Mutating a minibinder against a DUF1667 domain-containing protein

Target, a DUF1667 domain-containing protein (possibly a single domain of it): MSENENRTFICIQCPVGCTVLVERAGDAVRLSGNQCKRGEEYVMQELANPTRVLTTTIWIRHGTHPLLPVRSREEIRKELMKACVRELSRVHVEAPVKCGEVVHKNVGGTGIDVVATRSIERRNHEKIHPGD

Starting minibinder, 85 residues: SYTIDKDPKNGEFIITAKDGSVVLVAYAGPKDDEIMRRRLKRMGKVLEEEFGHRPELAEAIEKLKKEGTIEAFVELAEAIRLALN

The site centered on a target strand running from Arg52 to Trp59. The binder's third strand lay alongside it, with Val25, Tyr27 and Gly29 making backbone hydrogen bonds to target Thr56, Thr55 and Val53, respectively. On one side, binder Phe13, Ile15, Leu24, Ala26 and Ala28 covered a target helix carrying Met81, Val85 and Ser89. On the other, Glu78, Arg81 and Leu82 of the binder's third helix met a patch around target Trp59 and Leu67.

All structures and outcomes here were predicted rather than measured, and real binding may differ. Each mutant was made from, and compared with, the best design so far, called the current lead.

1. E78D, L82Y and N85K were strongly disfavored by the calculation. In the starting design, binder Glu78 had hydrogen-bonded to target His65 and formed a salt bridge with target Arg118, while binder Leu82 and Asn85 rested on target Leu67 and Trp59. A shorter acid may have lacked the reach, or tyrosine may have crowded the patch, but the mutant could not be placed reliably on the target.

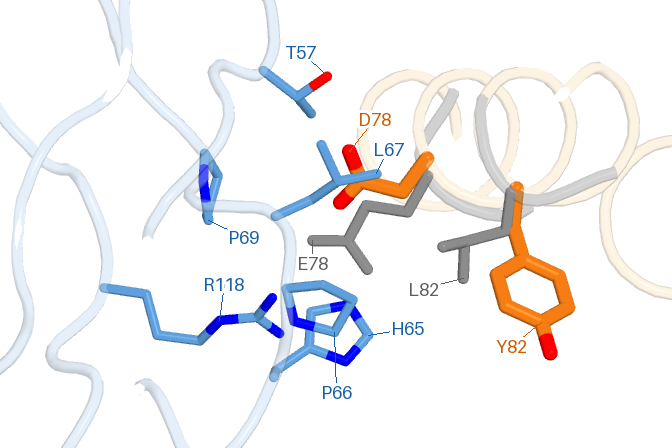
E78D and L82Y near target His65, Leu67 and Arg118, with old side chains in gray, new ones in orange and target residues in blue. Throughout, dashed lines are the polar contacts of just the one model drawn; a bond that most other predictions lack is treated as absent in the text.

2. The calculation disfavored D5F, G11A and L24W. Binder Asp5 lost its salt bridge to target Lys82, and position 11 its backbone hydrogen bond to target Lys78. The new Trp24 lay against target Val85, Arg86 and Ser89. The whole binder shifted, picking up target Ile12 and Gln13 while its third helix gave up contacts with target His65 and Leu67. No single mutation could be blamed for the move.

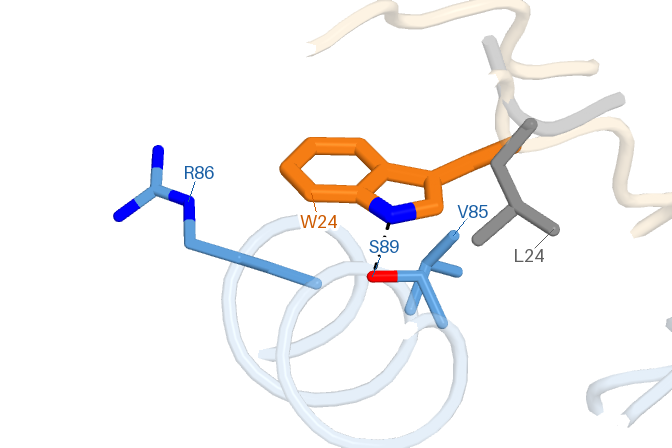
L24W beside target Val85, Arg86 and Ser89, with the old binder laid onto the new pose.

3. E12A, E78D and R81A were heavily disfavored. No dependable complex was predicted. Binder Glu12 had made no lasting contact, but Arg81 had hydrogen-bonded to target Thr57 and lain across target Trp59 and Leu67. Alanine could supply neither the polar tip nor the long stem, although the shortened acid at binder position 78 may also have mattered.

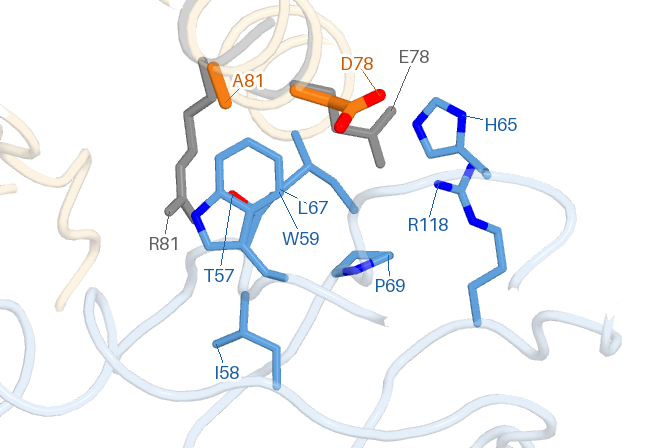
R81A and E78D on the earlier pose, near target Thr57, Trp59, Leu67 and Arg118.

4. With I15W, R81F and L82I, the design was strongly disfavored. Its position on the target became uncertain. Binder Ile15 had fitted against target Met81, Lys82 and Val85, where tryptophan may have been too large. In the binder's third helix, Phe81 could not make arginine's hydrogen bonds, and Ile82 reshaped a side chain that had touched target Leu67.

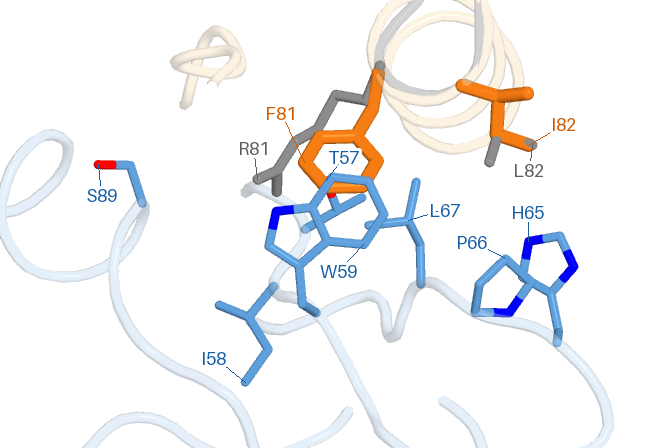
R81F and L82I on the earlier pose, near target Thr57, Trp59 and Leu67.

5. D5H, G11I and Y27Q were disfavored by a wide margin. Binder Gly11 and Tyr27 had both bonded to the target through their backbones, which the replacements could in principle still do, yet no reliable arrangement emerged. Isoleucine may have restricted a backbone shape open to glycine, but its effect could not be separated from the other two mutations.

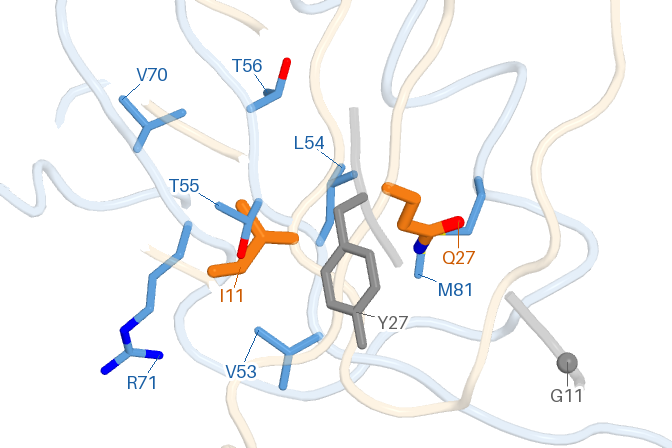
Y27Q and G11I on the earlier pose, with target Val53, Thr55 and Met81.

6. The calculation strongly disfavored D5S, L24V and A26S. Binder Leu24 and Ala26 had both touched target Val85, and Asp5 had paired with target Lys82. A hydroxyl at binder position 26 may have suited that nonpolar surface poorly, but there was no trustworthy model of the complex to check this against.

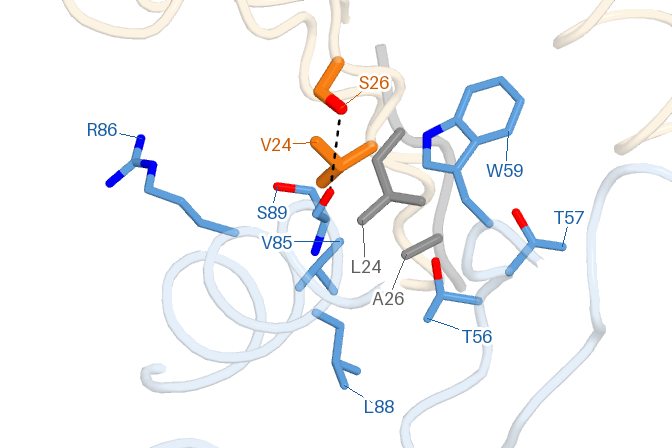
L24V and A26S with target Thr56, Val85 and Ser89.

7. A28F, K31I and R81F were sharply disfavored. The mutations affected both sides of the interface and left the docking unresolved. Binder Ala28 had sat against target Arg52 and Met81, probably with little room for a ring. Binder Lys31 had leaned on target Val53, and replacing Arg81 again removed the group that bonded to target Thr57.

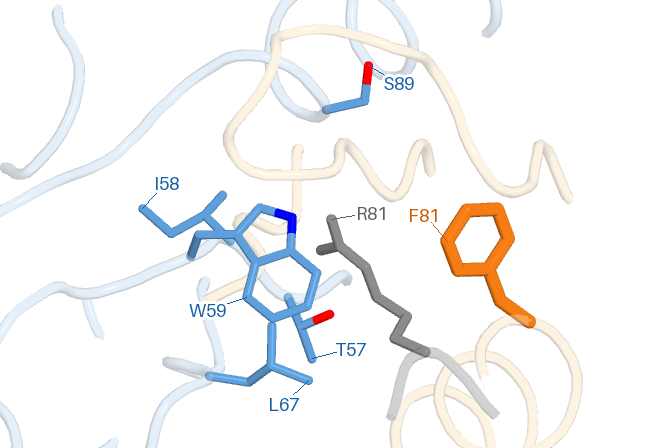
R81F on the earlier pose, beside target Thr57, Trp59 and Leu67.

8. The mutant carrying I15Y, A28L and P30Q was disfavored. Binder Pro30 had only grazed target Arg52, whereas Ile15 and Ala28 had both contacted target Met81. Enlarging those two may have held the binder's sheet away from the target helix, though the predicted placement was too uncertain to show it.

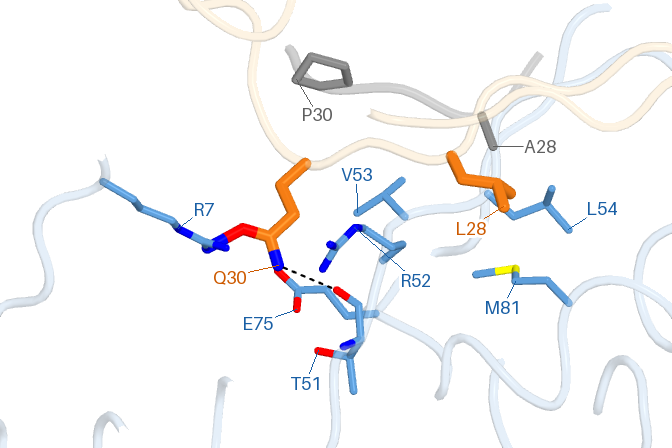
A28L and P30Q near target Arg52, Leu54 and Met81.

9. G11Y, Y27A and F73Y were strongly disfavored by the calculation. Binder Tyr27 had paired with the backbone of target Thr55, and binder Phe73 had rested on the same threonine. Removing one ring and adding a hydroxyl to the other may have disturbed that region, while the binder also lost the flexibility of Gly11. No clear binding mode remained.

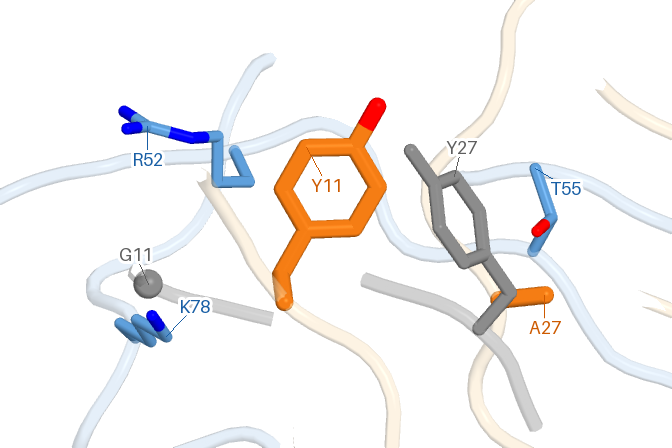
Y27A and G11Y with target Arg52, Thr55 and Lys78.

10. E12F, I35A and K45E were favored by the calculation, and this mutant became the current lead. None of these positions, in the binder's second strand and first helix, held a steady target contact before or after. Elsewhere, binder Phe13 traded target Lys78 for Lys82 and Val85, and binder Ala28 gained target Leu54, while binder Gly29 lost its backbone bond to target Val53. The benefit may have been indirect, and the contacts did not explain it.

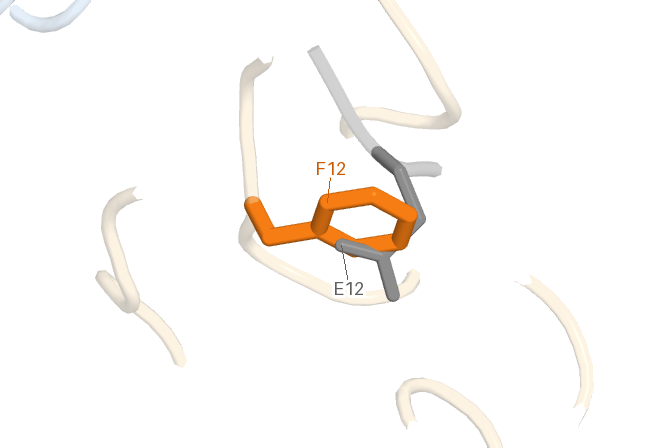
E12F, with no target residue close enough to be drawn.

11. D5I, P8D and A26Q were heavily disfavored against the new lead. Binder Asp5 had paired with target Lys82, and Pro8 had just brushed target Lys78. As in mutant 6, a polar replacement for binder Ala26 coincided with the loss of a well-defined complex. This suggested, without isolating it, a preference for a small nonpolar residue facing target Val85.

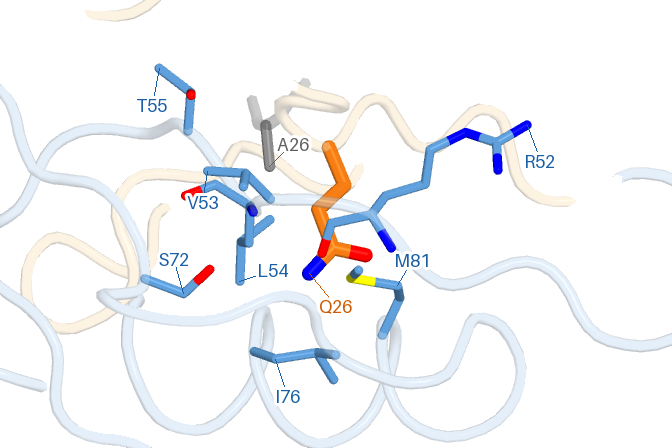
A26Q on the earlier pose, near target Leu54, Thr55 and Met81.

12. D32S was neither favored nor disfavored, and it was not kept. This binder loop position had no persistent contact as either aspartate or serine, so its charge appeared to matter little. Nearby binder Pro30 lost its contact with target Arg52 at no evident cost.

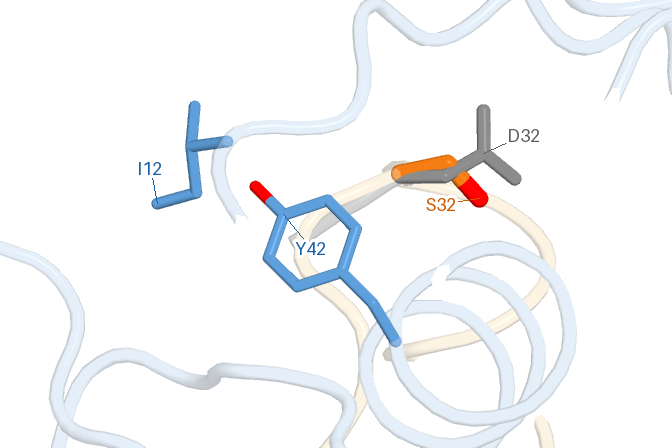
D32S with target Ile12 and Tyr42.

13. R81F on its own was strongly disfavored. In the current lead, binder Arg81 had hydrogen-bonded to the backbone of target Thr57 and Ser89 while lying against target Trp59 and Leu67. Phenylalanine offered a nonpolar surface but no side-chain donors, and the binder no longer had a reliable placement. Arginine's polar tip and flexible reach therefore seemed important, and R81F alone could have accounted for the outcomes of mutants 4 and 7.

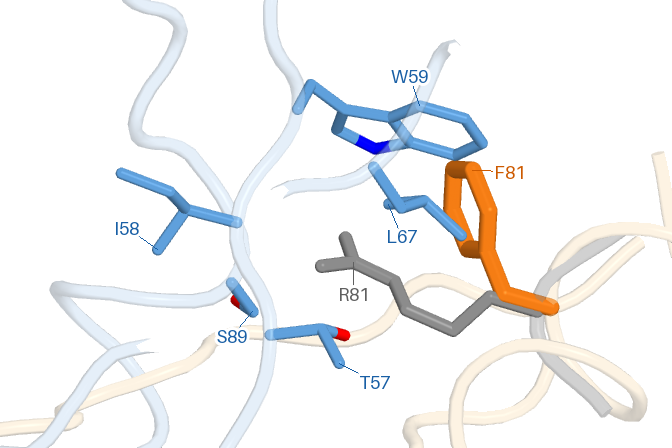
R81F on the earlier pose, among target Thr57, Trp59, Leu67 and Ser89.

14. The calculation disfavored P8Q, G29Y and K31I by a large margin. Binder Lys31 had touched target Val53 and formed a salt bridge with target Glu75, which isoleucine could not keep. Binder Gly29 had skimmed target Arg52 and Val53, where tyrosine may have obstructed the pairing of the strands. Both explanations remained tentative, since the mutant's docking was uncertain.

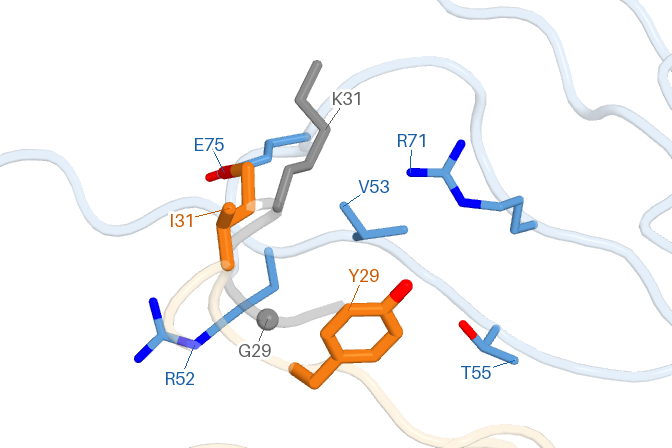
G29Y and K31I near target Arg52, Val53 and Glu75.

15. T3Q, V25S and A28I were strongly disfavored. Binder Thr3 had hydrogen-bonded to target Arg86, the backbone of Val25 had bonded to target Thr56, and Ala28 had nestled against target Leu54 and Met81. No credible complex was predicted. Like phenylalanine and leucine before it, isoleucine may have overfilled binder position 28, and serine is also a poorer strand former than valine.

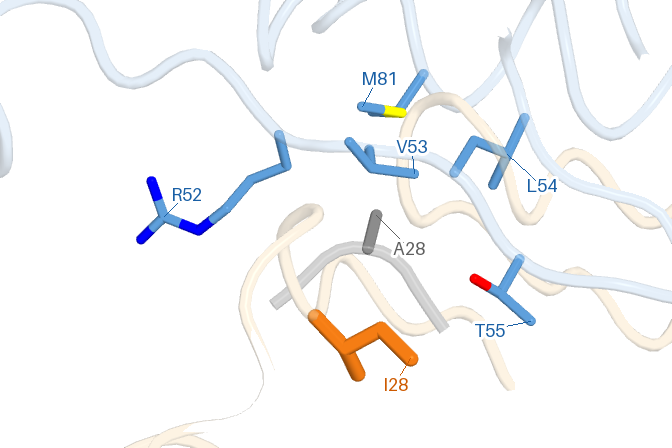
A28I on the earlier pose, beside target Arg52, Leu54 and Met81.

16. Together, Y27F, E34D and R81N were sharply disfavored. The binder could not be positioned with confidence. Its Glu34 had made no stable contact, and Y27F removed only a hydroxyl from a residue that bonded through its backbone. Given mutant 13, the likeliest cause was the loss of binder Arg81, with asparagine too short to reach the same target backbone.

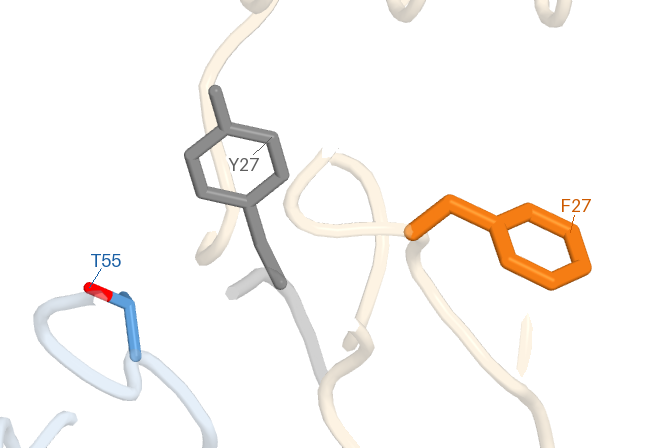
Y27F on the earlier pose, next to target Thr55.

17. The calculation favored D5S, which was carried into the current lead. Binder Asp5 had formed a salt bridge with target Lys82, whereas serine made no regular contact. Binder Gly29 regained its backbone bond to target Val53, although binder Lys31 lost its salt bridge to target Glu75 and binder Leu24 left target Val85. The Asp5 salt bridge was evidently dispensable, and fuller strand pairing may have outweighed it. This also pointed to L24V or A26S as the trouble in mutant 6, albeit in a different background.

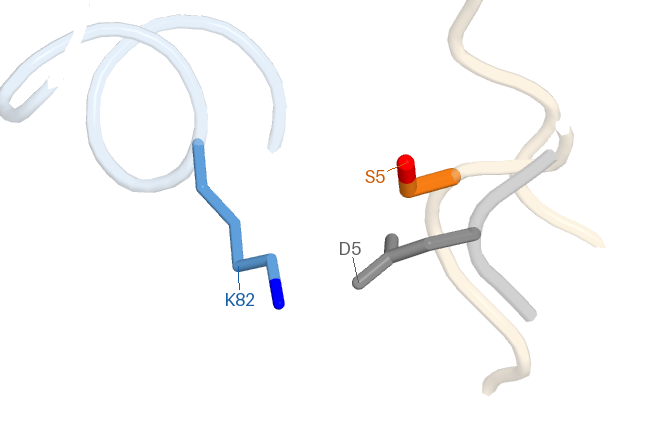
D5S beside target Lys82.

18. L24Y, I70T and E78R were strongly disfavored by the calculation. Binder Tyr24 gained hydrogen bonds to target Thr56 and the Thr57 backbone, but binder Thr70 kept little of isoleucine's contact with target Thr55. Binder Arg78 bonded to the backbone of target Leu67 and lost the salt bridge to target Arg118, which it may have repelled. Binder Leu82 and Asn85 also came away from target Trp59. New contacts alone were thus no sign of a better design.

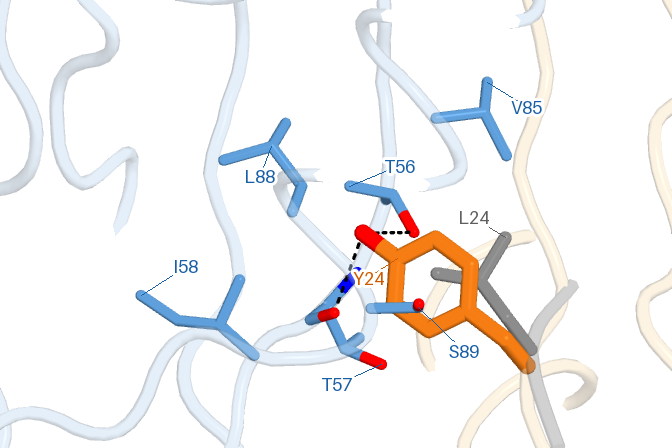
L24Y among target Thr56, Thr57, Val85 and Ser89, with the old binder laid onto the new pose.

19. K9E, L24N and Y27F were favored, and the mutant became the current lead. Binder Lys9 had made no steady contact, but Glu9 formed a salt bridge with target Lys78 and a backbone hydrogen bond to target Arg52. Binder Asn24 exchanged leucine's packing against target Leu88 and Ser89 for hydrogen bonds to target Thr56 and Thr57, a plausible use for a compact amide beside two threonines. Binder Phe27 kept the backbone pairing with target Thr55, and binder Tyr2 settled onto target Arg86, Ser89 and Arg90. The gain could not be assigned to any one mutation.

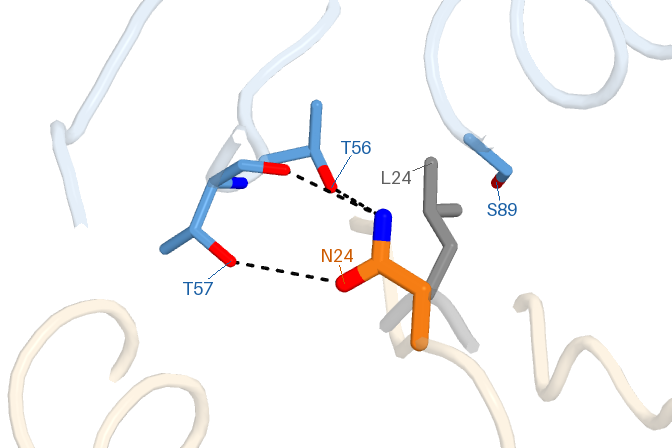
L24N near target Thr56, Thr57 and Ser89, with the old binder laid onto the new pose.

The best design overall was mutant 19, which carried D5S, K9E, E12F, L24N, Y27F, I35A and K45E. The calculation strongly favored it over the starting design, and its interface was predicted with confidence.

Its sequence: SYTISKDPENGFFIITAKDGSVVNVAFAGPKDDEAMRRRLKRMGEVLEEEFGHRPELAEAIEKLKKEGTIEAFVELAEAIRLALN

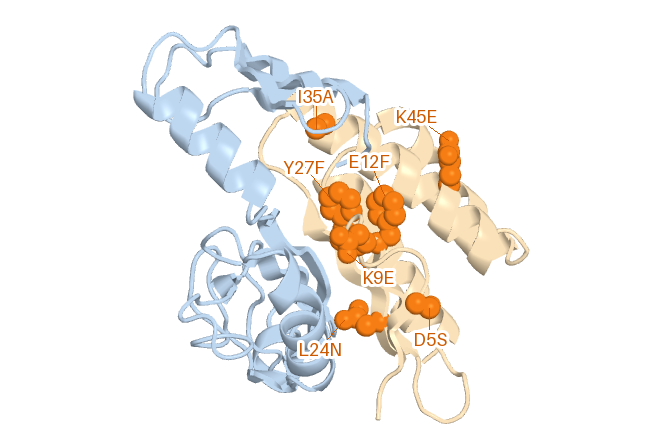
The whole final complex, with the target in pale blue, the binder in pale orange and side chains that differ from the start as orange spheres.

The predictions favored a binder whose third strand paired with the target strand from Val53 to Thr56, through the backbone of binder positions 25, 27 and 29. Either tyrosine or phenylalanine served at 27. The best designs kept small residues at binder Ala26, Ala28 and Gly29, with nonpolar Phe13 and Ile15 covering the area of target Met81 and Val85. Binder position 24 accepted leucine or a hydrogen-bonding asparagine. The latter was favored in combination with Phe27 and an acid at position 9 facing target Lys78, while position 5 did better as serine than as aspartate.

On the binder's third helix, the predictions most clearly favored Arg81, which bonded to target Thr57 while lying across target Trp59 and Leu67. Every lead also kept binder Glu78 opposite target Arg118 and binder Leu82 against target Leu67. Replacing Arg81 was the best-supported thing to avoid. Shortening or reversing the acid at 78, enlarging positions 15, 28 or 29, making 26 polar, placing a large aromatic at 24 and replacing Gly11 were also disfavored, though each was only tested alongside other mutations.